The site on this SUI1 domain-containing protein from Hymenolepididae posed a mixed chemical problem. Its strands and loops set positively charged lysines among aliphatic side chains, glutamines and glycines, so a nanobody bound there had to accommodate charge, nonpolar surface and polar backbone in one small area. All structures were computer models, and the effects on binding were predicted by scoring those interfaces rather than measured.

Target sequence: MKRDQNFRFYDPYADEEIEQPEDGLVHIRVHKQAIHKFVTTVSGVPEKYHLRTILKCCMREFGCKGGIKQNNEFNEVMLLQGDRRTGVYEFLTENNLVSPECIRVHGN

Starting nanobody sequence: QVQLVESGGGLVQPGGRLRLSCAASGFTFSDYDMQWYRQSPGTERELVAAIDGDDDDTDYGDSVKGRFTISRDNAKTTVYLEMNSLKPEDTATYYCSANDIVDRYWGRGTQVTVSS

Predicted starting complex, target first:
Amino acid sequence: MKRDQNFRFYDPYADEEIEQPEDGLVHIRVHKQAIHKFVTTVSGVPEKYHLRTILKCCMREFGCKGGIKQNNEFNEVMLLQGDRRTGVYEFLTENNLVSPECIRVHGN
Amino acid sequence: QVQLVESGGGLVQPGGRLRLSCAASGFTFSDYDMQWYRQSPGTERELVAAIDGDDDDTDYGDSVKGRFTISRDNAKTTVYLEMNSLKPEDTATYYCSANDIVDRYWGRGTQVTVSS
């Protein structure tokens, strides 16, 4: 009998799964978490900004759950339920928090 | 104190059935997605089945689709895995898992062995 292929969901909670290159850019990614579930990760937001305040505004604007995960001792990653790549990009640029040239929005 | 306690594992013959249970405590159960994972020695842990906390949508690994059914009982804060038509390749330690947007929790696992 042929053995079925292993199936894996992406787990955005694994520490090693959250990429945060040290390139001075804000990285916005989306990950499939489970069936019909996505999470958006935002890394590299400058420390001078209050990331929790940004998170709260985004959660209110998008009507979604969110949180902050400590990626390592120097880096925090903002997480938002759903595919919020466009919404986060617009929030950061329209509020003059991050210049468009300093944001990298990653595809699926 | 988050706790996930699996039960219902055991030894069963090929073609047999088992029902696993995972009793959960220490969090608002209905806010969490629940999963069963399994792992055999020398392999990576693999997803077996998942059930969404928001709308009870389910998903299954290809090797178990049609044979296993995940369900949840929010009143009992328990997730179940009904395993039918068991095969020797289903032999593994089965783990219950729960997650919200930020955190994931794991149970200690229950052994399922399918052997003649």
């Amino acid at each position: 009998m042929k053995r079925d292929q292993n199936f894996r969901f992406y787990d955005p909670y694994a520490d090693e799964e959250i990429e945060q290159p040290e390139d001075g850019l804000v990285h916005i990614r989306v990950h499939k978490q489970a069936i019909h579930k996505f999470v958006t990760t935002v890394s590299g937001v400058p420390e001078k900004y209050h990331l929790r305040t940004i998170l709260k505004c985004c959660m209110r604007e998008f009507g979604c759950k969110g949180g902050i995960k400590q990626n390592n001792e120097f880096n925090e990653v903002m997480l938002l339920q759903g595919d919020r790549r466009t919404g986060v990009y617009e929030f950061l640029t329209e509020n003059n928090l991050v210049s468009p040239e300093c944001i990298r929005v990653h595809g699926n | 104190q988050v706790q996930l306690v699996e039960s219902g594992g055991g030894l069963v013959q090929p073609g047999g059935r088992l029902r696993l249970s995972c009793a959960a405590s220490g969090f608002t159960f209905s806010d969490y997605d629940m999963q069963w994972y399994r792992q055999s020695p020398g392999t990576e842990r693999e997803l077996v089945a998942a059930i969404d906390g928001d709308d009870d949508d389910t998903d299954y690994g290809d090797s178990v689709k049609g044979r296993f059914t995940i369900s949840r009982d929010n009143a009992k804060t328990t997730v179940y895995l009904e395993m039918n038509s068991l095969k020797p390749e289903d032999t593994a330690t089965y783990y219950c898992s729960a997650n919200d947007i930020v955190d994931r929790y794991w149970g200690r696992g229950t052994q399922v062995t399918v052997s003649s």

Residues were numbered sequentially along each chain, without an antibody numbering scheme. In the starting model, the nanobody's Asp33 (CDR1), Asp52 and Asp54 (CDR2) formed salt bridges with target Lys37, and Asp54 also reached target Lys65. Binder Asp59 lay against target Ile35, while Ile101, Val102 and Arg104 of CDR3 made further contacts. Each design was made from, and compared with, the best one so far, called the incumbent.

Changing isoleucine 101 to threonine and arginine 104 to lysine, both in CDR3, shifted predicted binding unfavorably. Ile101 had packed against target Val39, Gly66 and Gln81, and Arg104 had paired with target Asp11 and rested on Tyr13. The variant could not be placed reliably. A hydroxyl in a partly nonpolar patch may have been costly, but the changes were not separated.

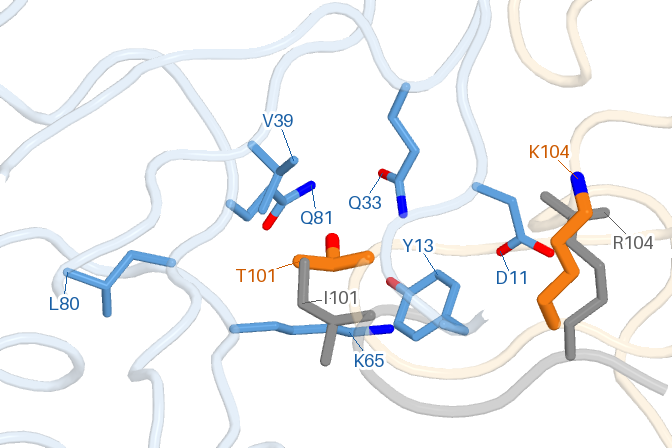
Isoleucine 101 to threonine and arginine 104 to lysine near target Asp11, Tyr13, Val39 and Gln81, with old side chains gray, new ones orange and target residues blue. Each close-up shows one of several predicted models, with close polar atoms joined by dashes; the text follows the consensus of the predictions, so the two can differ.

The combination of aspartate 57 to glutamate, aspartate 100 to asparagine, isoleucine 101 to valine and aspartate 103 to asparagine was likely neutral for binding, and the incumbent stayed. Asp57 in CDR2 had only grazed target Ile35 and His36, Asp100 had grazed Gln33, and Asp103 had no stable partner. No dependable pose emerged, but conservative changes that kept position 101 aliphatic appeared tolerable as a group.

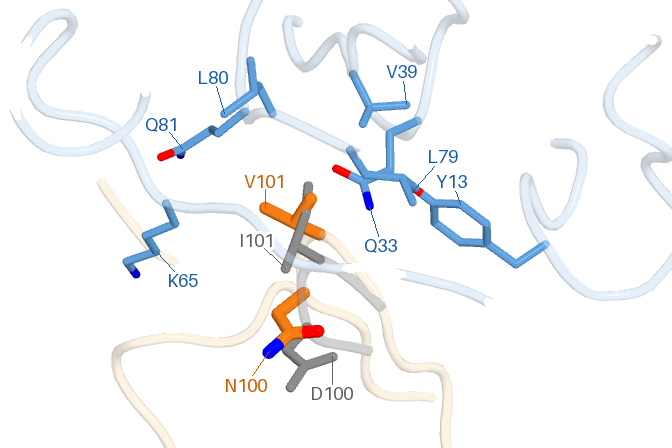
Isoleucine 101 to valine and aspartate 100 to asparagine, with target Gln33, Val39, Leu79 and Gln81.

Changing asparagine 99 to glutamate and isoleucine 101 to valine left the nanobody a stronger predicted binder, and this design became the incumbent. The pose shifted. Val101 kept target Gly66 and Gln81 but traded Val39 for Lys65 and Leu79, while Glu99 brushed target Tyr13 as well as Gln33. The smaller side chain may have let CDR3 settle differently, although valine had brought no net gain in the preceding combination.

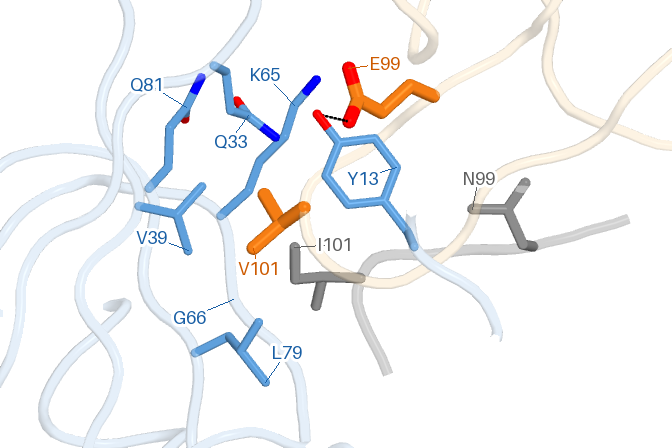
Isoleucine 101 to valine and asparagine 99 to glutamate, with target Tyr13, Gln33, Lys65, Leu79 and Gln81.

Aspartate 31 to leucine and isoleucine 51 to glycine, placed in the incumbent, moved computed binding in an unfavorable direction. Asp31 in CDR1 had hydrogen-bonded to target Lys65 through backbone, and Ile51 had scarcely reached target Ile35. The new pose was uncertain. Leucine removed a negative charge near a lysine, and glycine may have loosened the base of CDR2.

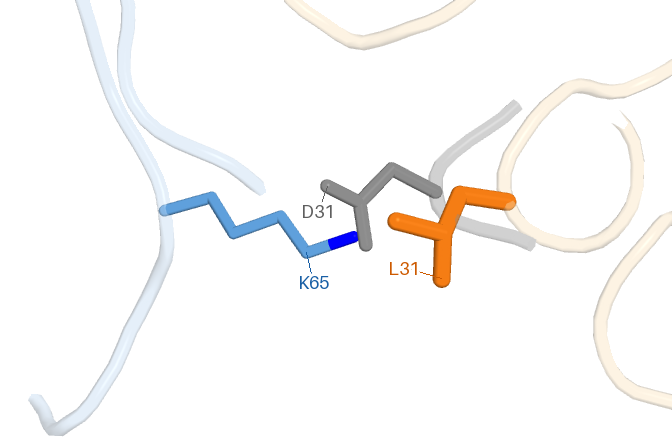
Aspartate 31 to leucine, with target Lys65.

Aspartate 33 to glutamine with valine 101 to proline was likely very detrimental to binding, and gave no trustworthy pose. Glutamine could not reproduce the salt bridge from Asp33 to target Lys37. Proline would have constrained CDR3 just where Val101 fitted against target Gly66 and Leu79. Either could have accounted for the loss.

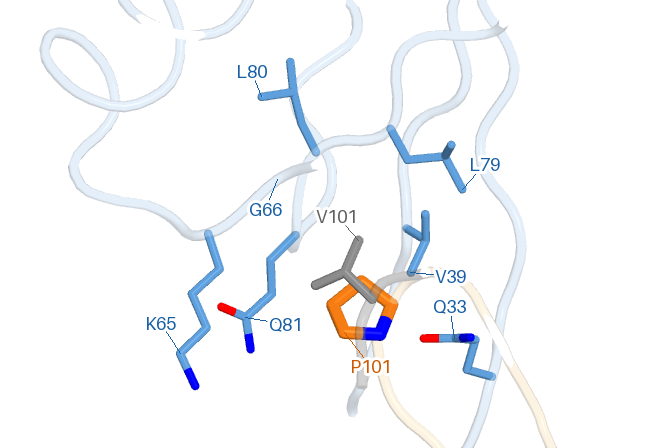
Valine 101 to proline, with target Val39, Gly66, Leu79 and Gln81.

Aspartate 33 to glycine and aspartate 100 to phenylalanine produced a much weaker binder in the prediction, with no settled pose. The carboxylate facing target Lys37 was again removed, and a large ring replaced an aspartate that had only skimmed target Gln33. The lost salt bridge was a plausible cause, being shared with the previous design.

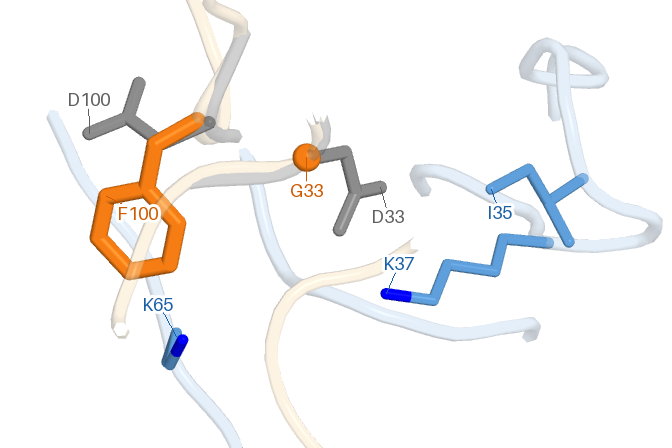
Aspartate 100 to phenylalanine and aspartate 33 to glycine, overlaid on the earlier pose, with target Ile35, Lys37 and Lys65.

Introducing aspartate 52 to tyrosine and aspartate 57 to arginine shifted predicted binding sharply for the worse. In the incumbent, Asp52 paired with target Lys37 and Asp57 lay against Ile35. The variant's contacts were unresolved, but exchanging these CDR2 acids for a ring and a cation probably weakened attraction to the lysine-bearing surface.

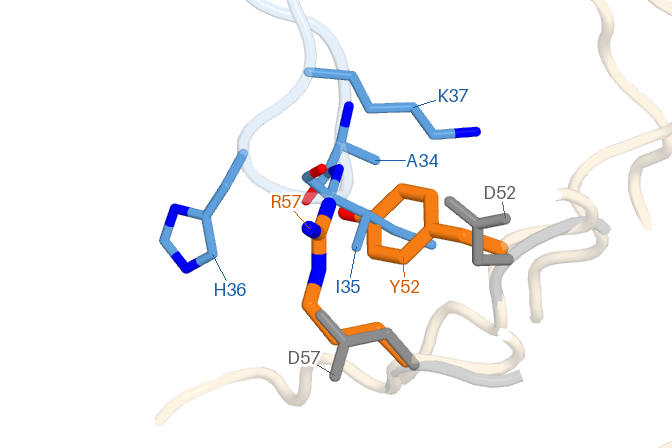
Aspartate 52 to tyrosine and aspartate 57 to arginine, overlaid on the earlier pose, with target Ile35, His36 and Lys37.

Alanine 50 to arginine together with aspartate 100 to arginine was expected to be strongly detrimental. Ala50 in CDR2 had sat against target Ile35, and Asp100 had been at the edge of target Gln33. No credible pose was found. The long, positive side chains may have crowded the interface or been repelled by the target's lysines.

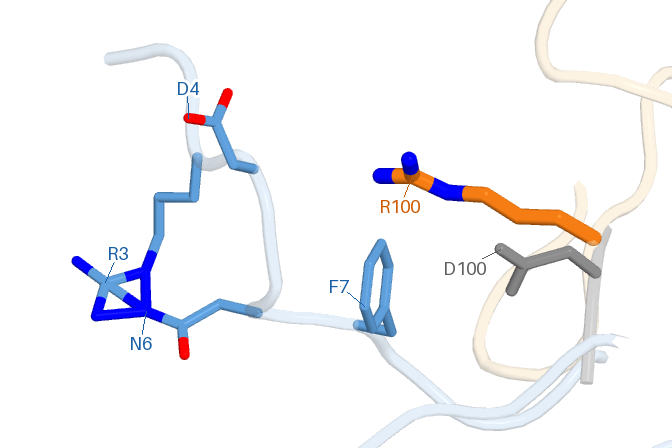
Aspartate 100 to arginine, with target Arg3, Asp4, Asn6 and Phe7.

Aspartate 31 to asparagine, aspartate 52 to glutamate, aspartate 54 to alanine and arginine 104 to tyrosine left a far weaker predicted binder without a reliable pose. Alanine forfeited the salt bridge from Asp54 to target Lys65, and asparagine removed another charge nearby. Glutamate kept the charge that faced target Lys37 but altered its reach. Arg104 had by then been only lightly touching target Asp11 and Tyr13, so the acids were the likelier explanation.

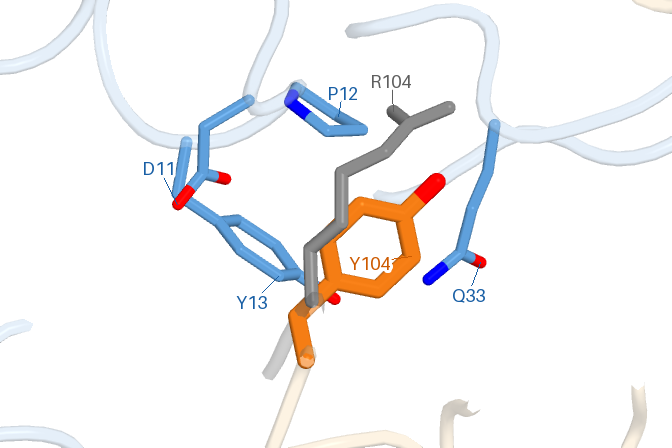
Arginine 104 to tyrosine, with target Asp11, Pro12, Tyr13 and Gln33.

Placing aspartate 33 to tryptophan and valine 102 to glutamine in the incumbent caused a large unfavorable shift in computed binding, and the pose was ill defined. Like glutamine and glycine before it, tryptophan at position 33 offered target Lys37 no countercharge. Val102 had packed on target Gly67 and Lys69, a contact that a longer, polar side chain may also have disturbed.

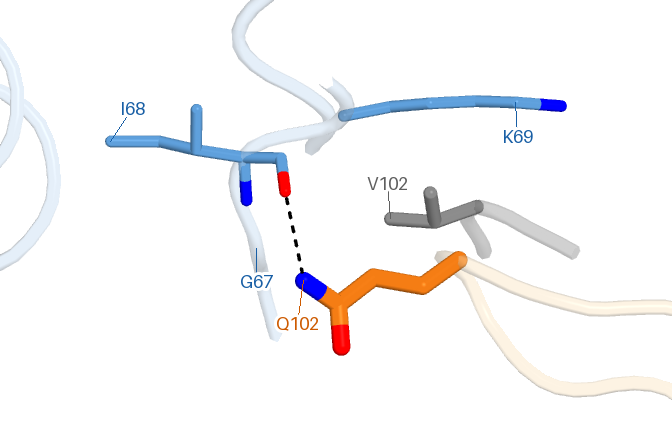
Valine 102 to glutamine, with target Gly67, Ile68 and Lys69.

The set of alanine 50 to tyrosine, aspartate 52 to threonine, aspartate 57 to phenylalanine and aspartate 100 to glutamate was likely highly detrimental to binding. Ala50 and Asp57 had both lain against target Ile35, where paired rings may not have fitted. Threonine gave up the salt bridge to target Lys37, whereas the change near target Gln33 was conservative. No firm pose was available to test these readings.

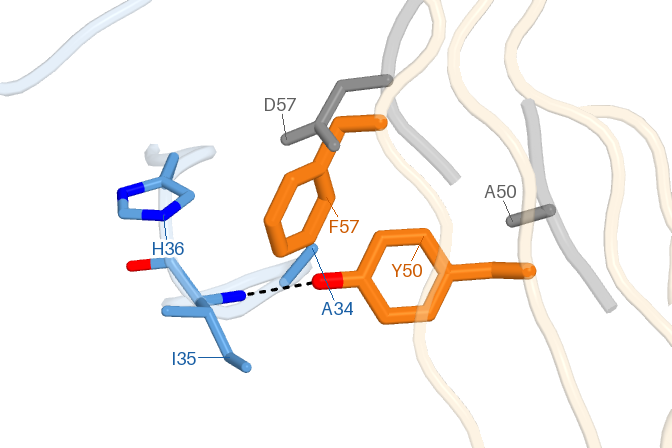
Alanine 50 to tyrosine and aspartate 57 to phenylalanine, with target Ala34, Ile35 and His36.

Aspartate 57 to tryptophan and glutamate 99 to leucine made the nanobody a weaker predicted binder, of uncertain placement. Asp57 had packed on target Ile35, and Glu99 had brushed Tyr13 and Gln33. Added hydrophobic surface apparently did not compensate for the extra bulk or the lost negative charge.

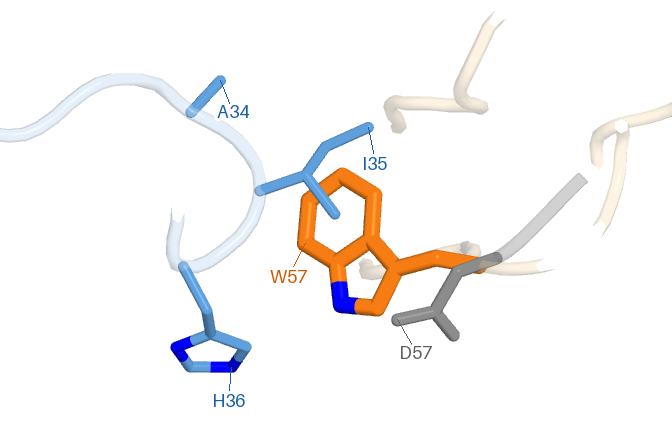
Aspartate 57 to tryptophan, overlaid on the earlier pose, with target Ala34, Ile35 and His36.

Aspartate 56 to serine, aspartate 57 to glutamate, glutamate 99 to glycine and valine 101 to isoleucine together shifted modelled binding very unfavorably, leaving no dependable pose. Asp56 had lacked a steady partner, and position 57 stayed acidic beside target Ile35. The other changes removed both side chains introduced with the earlier gain. Since isoleucine had served in the starting design, glycine's flexibility or the reduced negative charge may have contributed.

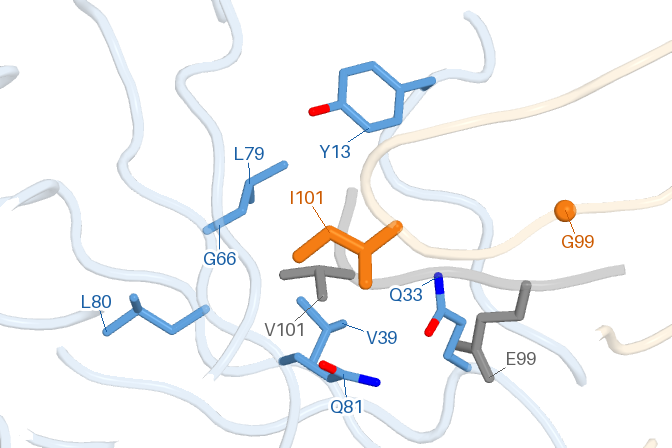
Valine 101 to isoleucine and glutamate 99 to glycine, with target Tyr13, Gln33, Val39, Leu79 and Gln81.

Aspartate 57 to glycine with valine 101 to asparagine was likely, relative to the incumbent, severely detrimental to binding. Glycine removed the side chain beside target Ile35, and asparagine put an amide where valine had met target Gly66 and Leu79. The pose was unresolved, but the result echoed the earlier threonine design in suggesting that position 101 was ill suited to polar groups.

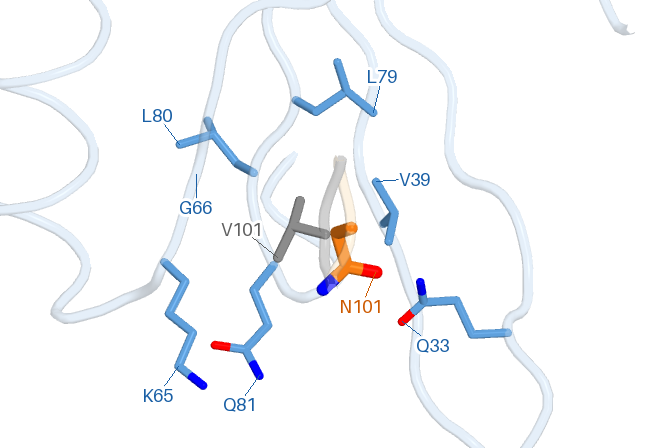
Valine 101 to asparagine, overlaid on the earlier pose, with target Val39, Gly66, Leu79 and Gln81.

Tyrosine 32 to phenylalanine and aspartate 59 to tyrosine yielded a much stronger predicted binder, which became the incumbent. Asp59 in CDR2 had been only grazing target Ala34, Ile35 and His36, whereas Tyr59 packed on Ile35. The pose shifted, with binder Glu99 now packing on target Gln33 and Asp100 forming a backbone hydrogen bond to it. An aromatic face probably suited the isoleucine better than a carboxylate had. Position 32 in CDR1 made no steady contact before or after, though an indirect contribution remained possible.

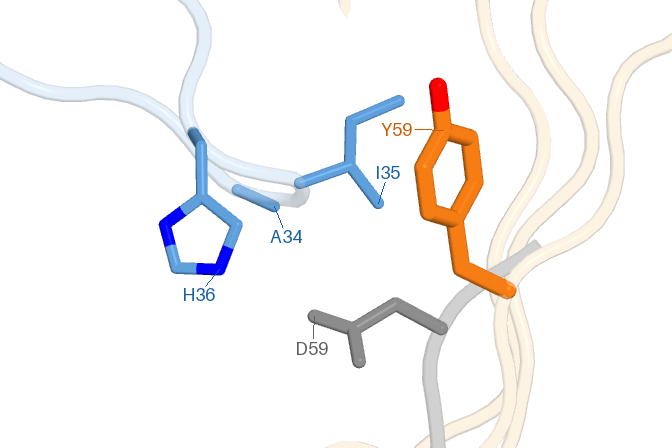
Aspartate 59 to tyrosine, with target Ala34, Ile35 and His36.

Glycine 53 to alanine, aspartate 57 to glutamate, aspartate 100 to asparagine and arginine 104 to lysine shifted predicted binding favorably, and all were carried into a new incumbent. Positions 53, 57 and 104 had no stable target contact before or after, and Asn100 kept the backbone hydrogen bond to target Gln33. The unchanged Val102 gained a backbone hydrogen bond to target Lys69, which suggested a small adjustment of CDR3. Contacts at the changed positions did not explain the gain.

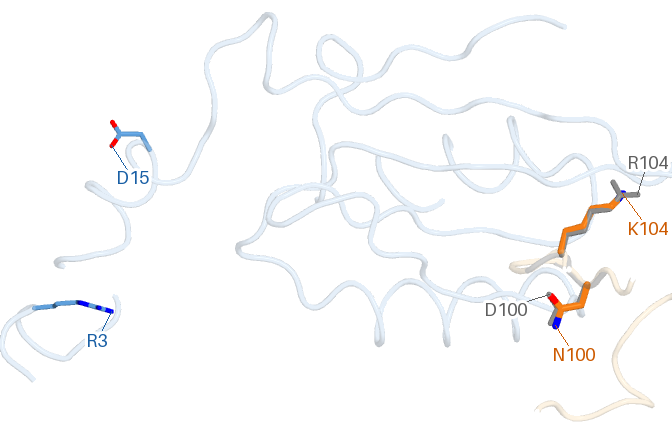
Aspartate 100 to asparagine and arginine 104 to lysine, with target Arg3 and Asp15.

Aspartate 55 to threonine with aspartate 103 to asparagine was likely neutral for binding and was not retained. Neither position, in CDR2 and CDR3 respectively, engaged the target steadily in either model. Acids without a partner thus appeared more dispensable than those facing a lysine.

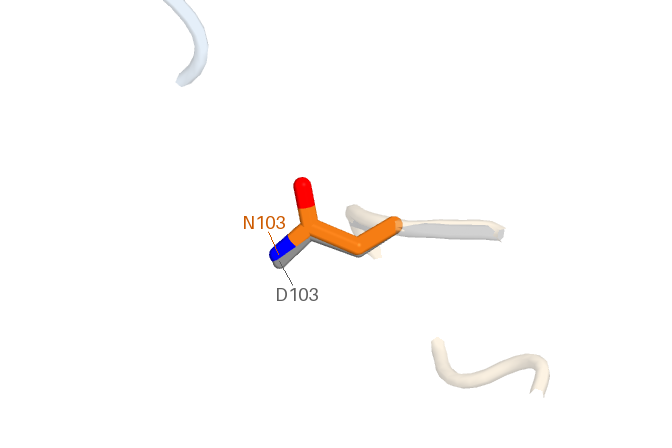
Aspartate 103 to asparagine, with no target residue close enough to be drawn.

Tyrosine 59 to phenylalanine and valine 102 to proline left a far weaker predicted binder that could not be positioned with confidence. Phenylalanine retained the ring that had covered target Ile35. Proline, which lacks a backbone NH and restricts the chain, was the more probable cause, because Val102 had packed on target Gly67 and Lys69 and hydrogen-bonded to the latter through backbone. A role for the tyrosine hydroxyl was not excluded.

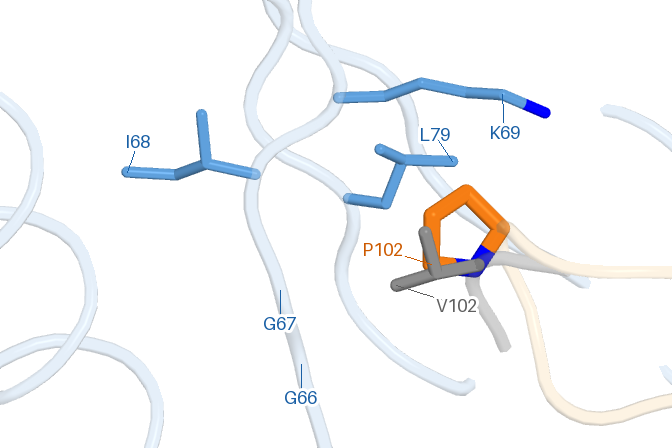
Valine 102 to proline, overlaid on the earlier pose, with target Gly67, Ile68 and Lys69.

The best design overall was therefore the incumbent carrying Phe32, Ala53, Glu57, Tyr59, Glu99, Asn100, Val101 and Lys104. It was predicted to bind far better than the starting nanobody, with moderate confidence in the modelled interface.

Final nanobody sequence: QVQLVESGGGLVQPGGRLRLSCAASGFTFSDFDMQWYRQSPGTERELVAAIDADDDETYYGDSVKGRFTISRDNAKTTVYLEMNSLKPEDTATYYCSAENVVDKYWGRGTQVTVSS

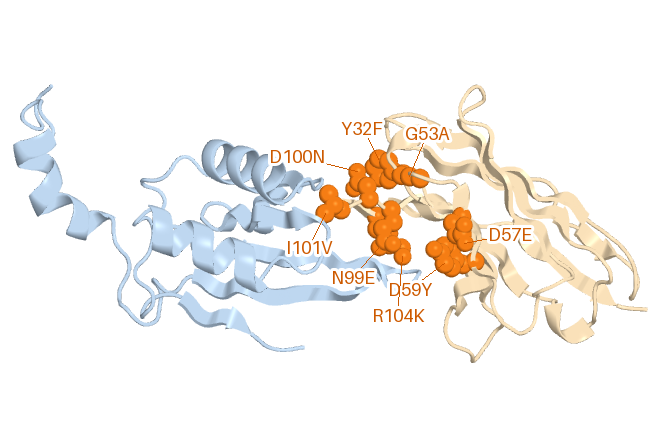
The whole final complex, with the target pale blue, the binder pale orange and side chains that differ from the start as orange spheres.

Although changes were always tested in groups, the predictions favored a consistent arrangement. Binder Asp33 and Asp52 supplied short acidic side chains to target Lys37, and Asp54 did the same for Lys65. An aromatic residue at position 59, here tyrosine, covered target Ile35. In CDR3, Glu99 packed on target Gln33 and position 100 hydrogen-bonded to it through backbone, with either aspartate or asparagine. A compact aliphatic Val101 filled the patch around target Val39, Gly66, Leu79 and Gln81, and Val102 lay along Gly67 and Lys69. The predictions disfavored designs that replaced the lysine-paired aspartates, put arginine or large rings at positions 50 or 57, made positions 101 or 102 polar, or introduced proline at either.